The target is a transcription regulator PadR N-terminal domain-containing protein from a Planctomycetota bacterium.

Target sequence: MFYQQIIKGTIKFVILSMLEGREMYGYELIQTVNRKTKGFFEWRQSAVYTTLHKMEEAGLIKSRWKSAGATRKRKYYYLAAKGRQLLIANRTEWLTFSRCMNRLVINT

Starting binder sequence: QSLKERIQHMRFELFFFLRFIRKVIKKKLRKESGEEEEEEEEEEEELDDLDLEDEDDVDIDELIQQAKEMLKMYLKLVKKLQ

The predicted pose of the binder on its target:
Amino acid sequence: MFYQQIIKGTIKFVILSMLEGREMYGYELIQTVNRKTKGFFEWRQSAVYTTLHKMEEAGLIKSRWKSAGATRKRKYYYLAAKGRQLLIANRTEWLTFSRCMNRLVINT
Amino acid sequence: QSLKERIQHMRFELFFFLRFIRKVIKKKLRKESGEEEEEEEEEEEELDDLDLEDEDDVDIDELIQQAKEMLKMYLKLVKKLQ
């Protein structure tokens, strides 16, 4: 139960980070995430796509269809303004937390 | 996987678990207080994924105990690095 909640939050944070300053299509995003977290998290394609859909419904990301060849179209995702704000807030929280943890290490 | 990487991963997991606990506590406190909705609710729970809140009451004491155990393990690993 609690592990699933951690995973959900982790996926969103990583997706926001991957889309900072760029657009990515779903498969590309899944491959990039799995490569960067190799050996620690194994994220199923279905879980990533489910999270993308929820994030789009919440207005954190947007999507557009782009040509990927003569006859193919791919759905590309990119950050919306709300998503950029959440990424910045999450990053700030992470840095603050990391400083606190460092202080605990020094005092032990 | 190195000890430093393992320590960083545990810090990451603890971070997200503590954020989850904060959201649960905040939501329960707002319900219990009967406080009026603020006119500008922050989007602190912009993607409120606590779908389980209606089905299974979350035991705050159990969450806190789990966080304590995670922190204990984290500190043990850090001591090994020193």
């Amino acid at each position: 139960m609690f592990y699933q909640q951690i995973i959900k939050g982790t996926i969103k944070f990583v997706i926001l980070s991957m889309l900072e300053g760029r657009e990515m299509y779903g498969y590309e995003l899944i491959q990039t995430v799995n490569r960067k977290t190799k050996g620690f998290f194994e994220w199923r394609q279905s879980a990533v796509y489910t999270t993308l859909h929820k994030m789009e419904e919440a207005g954190l990301i947007k999507s557009r269809w782009k040509s990927a060849g003569a006859t193919r179209k791919r759905k590309y995702y990119y950050l919306a303004a709300k998503g950029r704000q959440l990424l910045i807030a999450n990053r700030t929280e992470w840095l603050t937390f990391s400083r606190c943890m460092n202080r605990l290490v020094i005092n032990t | 996987q190195s000890l430093k990487e393992r320590i960083q991963h545990m810090r990451f997991e603890l971070f997200f678990f503590l954020r989850f606990i904060r959201k649960v506590i905040k939501k329960k406190l707002r319900k219990e207080s009967g406080e009026e909705e603020e006119e500008e609710e922050e989007e602190e729970e912009e993607l409120d994924d606590l779908d389980l809140e209606d089905e299974d009451d979350v035991d705050i004491d159990e969450l806190i105990q789990q966080a304590k155990e995670m922190l204990k393990m984290y500190l043990k690993l850090v001591k090994k690095l020193q």

All structures and binding outcomes here are computed predictions, with no experimental affinity data behind them.

The first variant is F15V/E46F. Predicted call: greatly reduced binding. In the parent, F15 on the binder's first helix lies against target E93, W94 and F97, while E46 on the second only grazes target A58 and L86. The variant cannot be placed reliably on the target. Valine is probably too short to cover that aromatic patch, although E46F may share the blame. The parent stays.

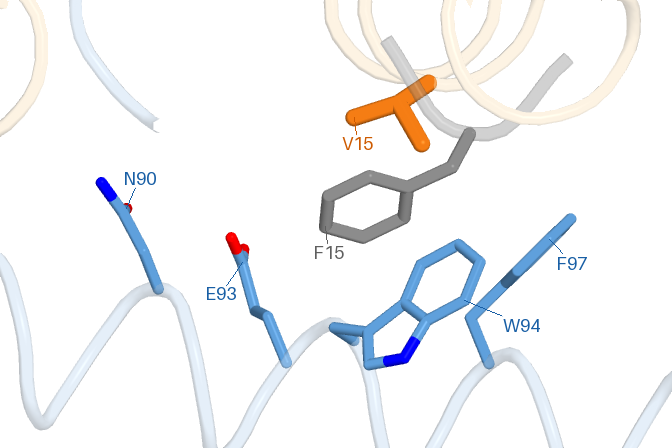
F15V overlaid on the parent's pose near target N90, E93, W94 and F97, with the old side chain gray, the new one orange and target residues blue. Throughout, dashed lines are the polar contacts of just the one model drawn; the description keeps to bonds found in a majority of the models.

Owing to F17Y/R22L/E43I/E46D, the complex is predicted to weaken. Binder Y17 keeps target I6 but loses target F2, and leucine cannot make the salt bridge that binder R22 forms with target E93. Binder positions 43 and 46 have little contact before or after. The lost charge pair is a plausible cause, though untested alone, and the mutations are dropped.

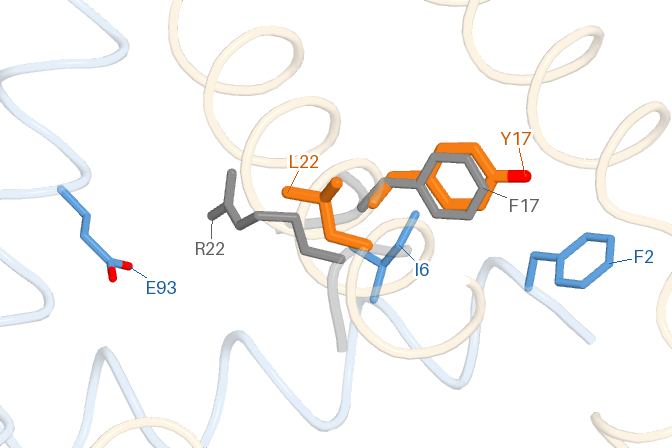
F17Y and R22L with target F2, I6 and E93.

Once Q1H/H9F is introduced, the design is predicted to become a tighter binder. Q1 has no lasting contact, whereas H1 rests on target K38 and F40. Binder F9 extends the histidine's contact with target F40 to F41, and binder E5 gains a salt bridge to target K38. A more hydrophobic ring likely suits the two phenylalanines of this target loop, but either mutation could contribute. This variant becomes the parent.

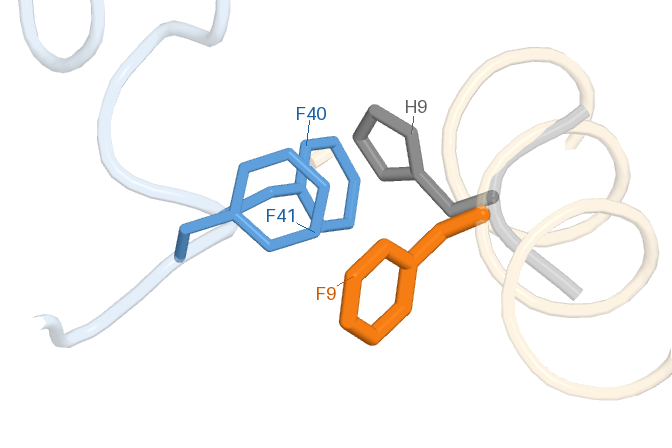
H9F with target F40 and F41.

The predicted verdict on L47F/L63F is sharply reduced binding. In the parent, L47 on the second helix sits against target L60 and K82, and L63 on the third meets target F2. With both enlarged, no dependable binding mode emerges. One or both sites may lack room for a rigid ring, and the leucines stay.

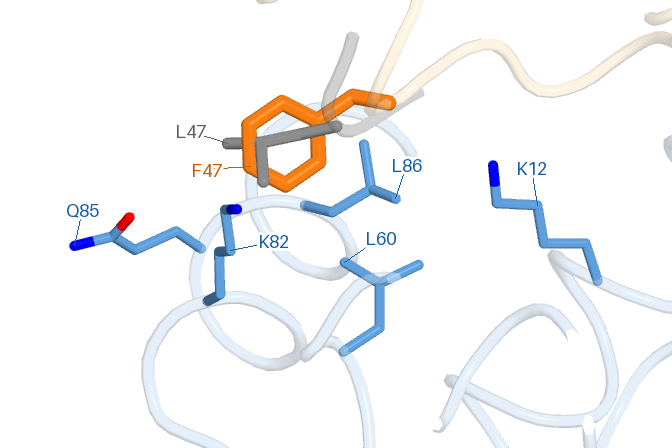
L47F with target K12, L60, K82, Q85 and L86.

With F20Y, binding is expected to stay level with the parent. Binder F20 touches target F2 and Q5, while tyrosine retains only Q5. This first-helix site seems to accept a hydroxyl without profiting from it, so F20 remains.

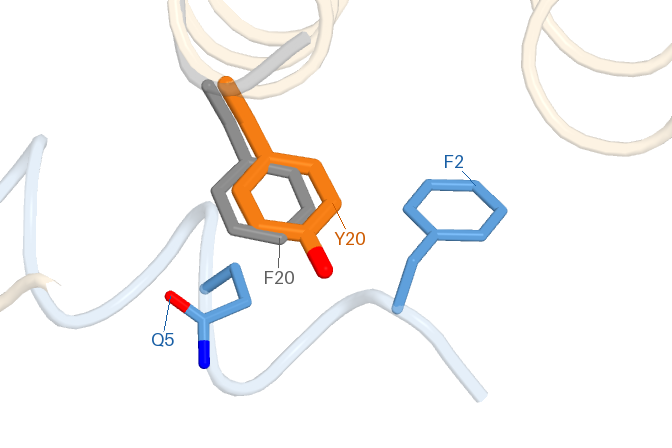
F20Y with target F2 and Q5.

Next comes E5S/E13P/F20M/Q82R. Predicted call: much weaker binding. In the parent, E5 engages target K38 and F40, E13 meets target I6, F20 meets target F2 and Q5, and the terminal Q82 brushes target V105. The variant's position on the target is uncertain. Proline is the leading suspect, since it would interrupt backbone hydrogen bonding in the middle of the main binding helix. The parent stands.

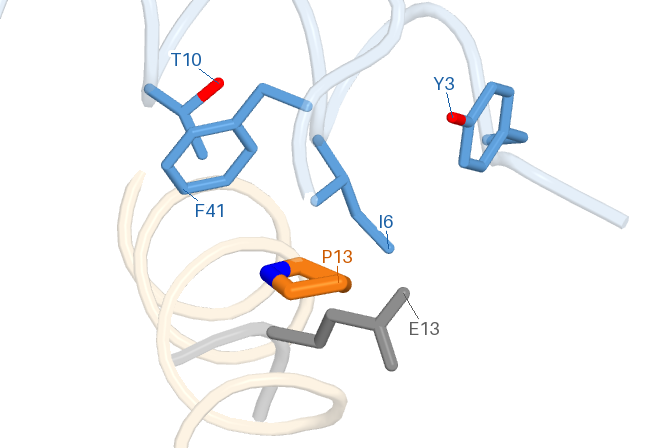
E13P overlaid on the parent's pose near target Y3, I6, T10 and F41.

Owing to E13A/L14S/F15L/L47Q, the modelled complex weakens severely. Binder L14 and F15 both cover target F97 in the parent, while E13 and L47 reach target I6 and L60, respectively. The mutations shrink three side chains and make two hydrophobic sites polar, leaving no trustworthy docked structure. Lost nonpolar packing is a reasonable explanation, and none is kept.

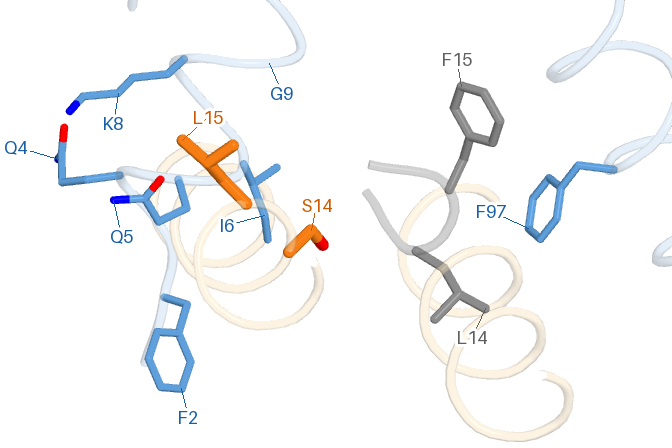
F15L and L14S overlaid on the parent's pose, with target F2, Q4, Q5, I6, K8, G9 and F97.

Once F17L/D49S is introduced, the design is predicted to be neither a tighter nor a weaker binder. Binder L17 holds target F2 but gives up I6, and binder position 49 only skims target K12 either way. Some nearby packing also goes, including binder F9 against target F41. Position 17 apparently need not be aromatic, but the parent is retained.

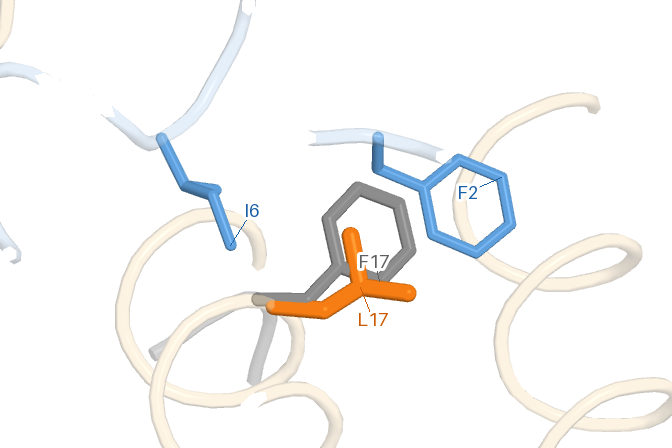
F17L with target F2 and I6.

The computed verdict on F12V/E13W/F15W/D51W is a steep loss of binding. The parent's F12 nestles among target T10, F13, F41 and W94, and valine could leave a cavity there. Tryptophans might meanwhile crowd target I6 from binder position 13, W94 and F97 from position 15, or K8 from loop position 51. With no reliable structure to separate these possibilities, the parent stays.

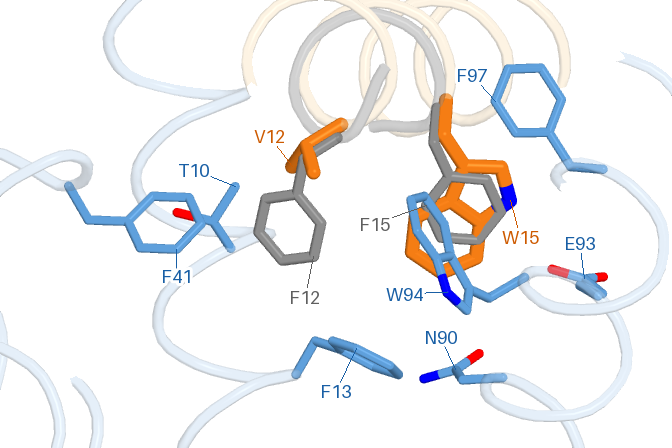
F15W and F12V with target T10, F13, F41, N90, E93, W94 and F97.

With E5L/E53H/L63Y/K79H, binding is expected to decrease relative to the parent. Binder L5 still touches target F40 but cannot pair with K38, and binder H53 loses the glutamate's salt bridge to target K54. Binder Y63 remains on target F2, and position 79 makes no lasting contact. Removing two acids that face lysines may add up, though other contacts slip too, including binder H1 against target F40. The variant is set aside.

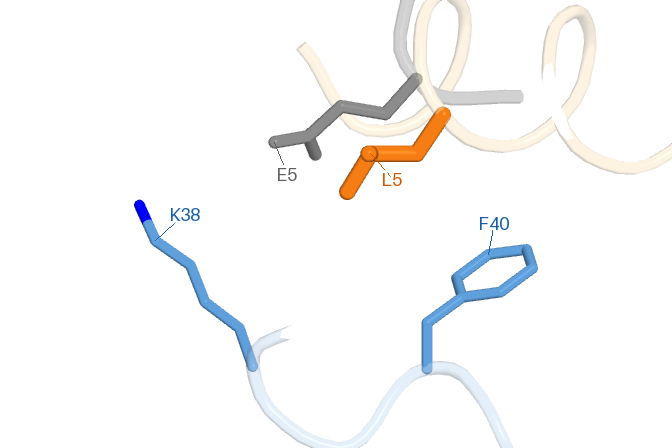
E5L with target K38 and F40.

The next variant is R19F/L50F. Predicted call: heavily reduced binding. In the parent, R19 hydrogen-bonds to target N90 and forms a salt bridge with target E93, neither of which phenylalanine can reproduce. Binder L50 fits against target K54 and L60, where a ring may be too bulky. No convincing complex forms in the model, and both original residues stay.

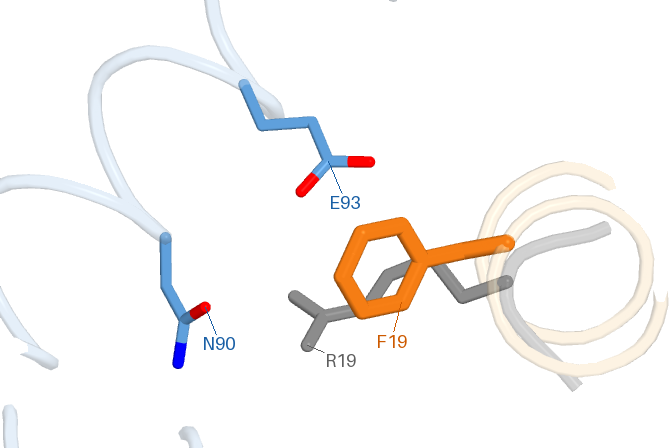
R19F overlaid on the parent's pose near target N90 and E93.

Owing to F20M/L75N, the complex is predicted to weaken greatly. Binder M20 preserves the contacts with target F2 and Q5, but N75 on the third helix only grazes target L104, where leucine packs. Binder L14 also leaves target F97, and binder E5 loses target K38. A polar amide may suit this hydrophobic site poorly, although F20M appears only in poorly performing variants and cannot be cleared. Neither is kept.

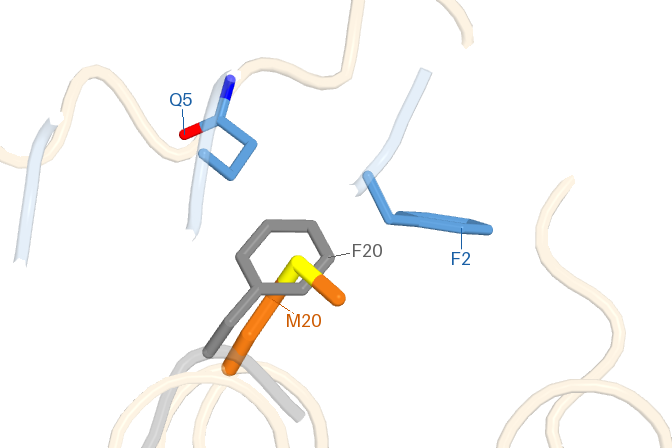
F20M with target F2 and Q5.

Once F9I is introduced, the design is predicted to become a weaker binder. Isoleucine keeps target F40 but loses F41, and binder L75 comes away from target L104. This single mutation suggests that hydrophobicity alone is insufficient at position 9, and that the ring's reach and flat shape matter. F9 stays.

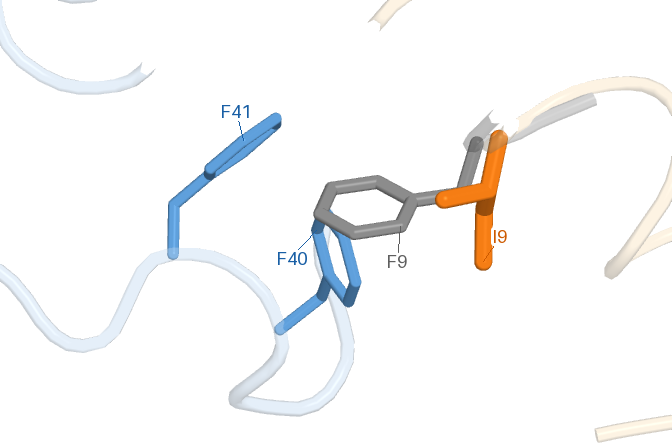
F9I with target F40 and F41.

The predicted verdict on E13F/F16W is essentially unchanged binding. The binder's new F13 adds target Y3 to its contact with I6, and binder W16 covers target G9, T10 and F13 just as phenylalanine does. Binder D49 gains a salt bridge to target K12, while binder E5 loses its bridge to target K38. The extra bulk brings no net benefit, and the parent remains.

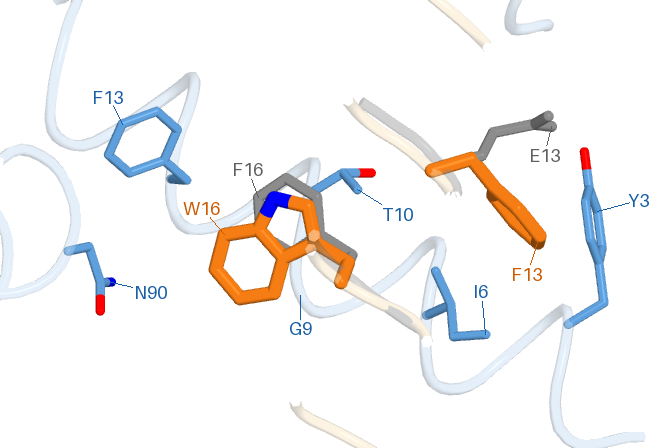
F16W and E13F with target Y3, I6, G9, T10, F13 and N90.

With R6Y/E53A, binding is expected to match the parent's. Binder position 6 hardly reaches target F40 with either side chain. Binder A53 gives up the salt bridge to target K54, so that pair alone seems dispensable, although new packing of binder L14 and L71 on target M101 may compensate. The mutations are not carried forward.

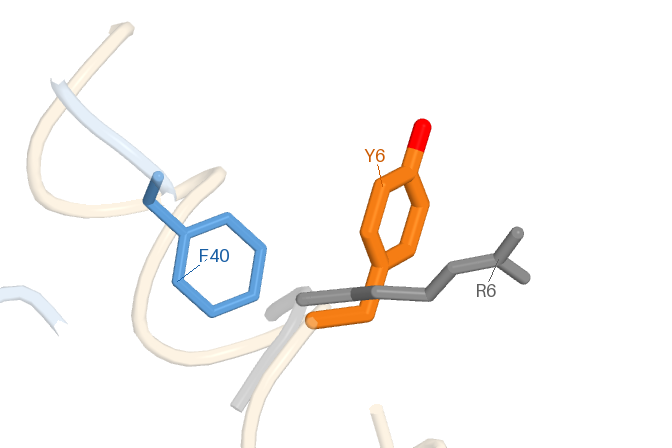
R6Y with target F40.

Now consider F16M. Predicted call: enhanced binding. Methionine meets the same target residues as before, G9, T10 and F13. Around it, binder F15 and R19 gain packing on target F13, and binder E45 pairs with target K82, though binder L47 leaves target L60. A slimmer, flexible side chain may let the two helices settle together, consistent with the lack of gain in the W16 variant. This becomes the parent.

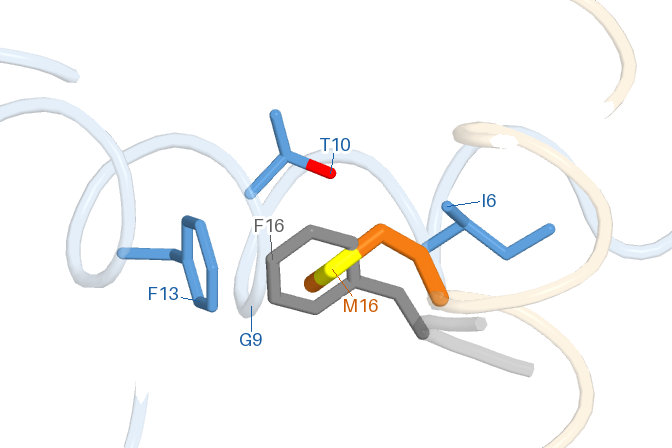
F16M with target I6, G9, T10 and F13.

Owing to R11L/E44V/L63A/L81A, the complex is predicted to strengthen. Binder L11 gives up arginine's hydrogen bond to target N102, keeps W94, F97 and M101, and adds S98. Binder V44 brushes target L86, A63 still meets target F2, and position 81 stays out of contact. The binder shifts: its E43 pairs with target K82, its M16 keeps only target G9, and its K23 comes near the like-charged target K12. Leucine plausibly suits the largely hydrophobic patch, but no mutation is isolated. All four are kept.

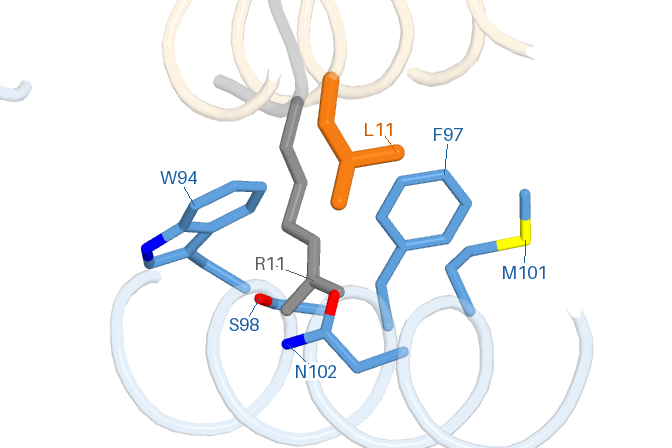
R11L with target W94, F97, S98, M101 and N102.

This last variant is the best overall and is predicted, with a confidently modelled interface, to bind far better than the starting design. It carries Q1H/H9F/R11L/F16M/E44V/L63A/L81A.

Final binder sequence: HSLKERIQFMLFELFMFLRFIRKVIKKKLRKESGEEEEEEEEEVEELDDLDLEDEDDVDIDEAIQQAKEMLKMYLKLVKKAQ

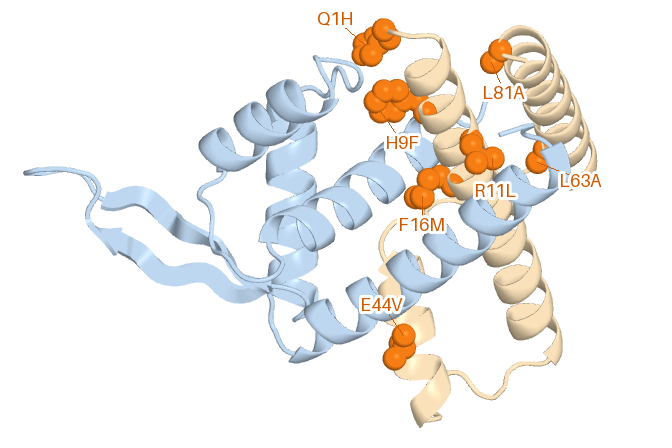
The final complex, with the target pale blue, the binder pale orange and side chains that differ from the start as orange spheres.

The predictions favor a binder whose first helix is unbroken and presents a hydrophobic face. Binder L11, F12, L14, F15 and L18 cover the patch around target W94 and F97, with phenylalanine preferred at position 9 beside target F40 and flexible methionine at position 16 opposite target G9. Binder positions 17 and 20, near target F2, are more forgiving, tolerating leucine and tyrosine respectively. Further out, the favored design keeps leucines at binder positions 47 and 50 near target A58, and at 75 near target V105.

Around this core, the models favor complementary charges: binder R19 and R22 facing target E93, and acidic binder residues facing target K12, K38 and K82, though not every salt bridge is essential. Changes to avoid, mostly inferred from combined mutations, are proline in the first helix, shrinking binder F12, replacing F15 or the arginines facing target E93, rings at binder positions 47, 50 and 63, and polar residues in place of the interface leucines.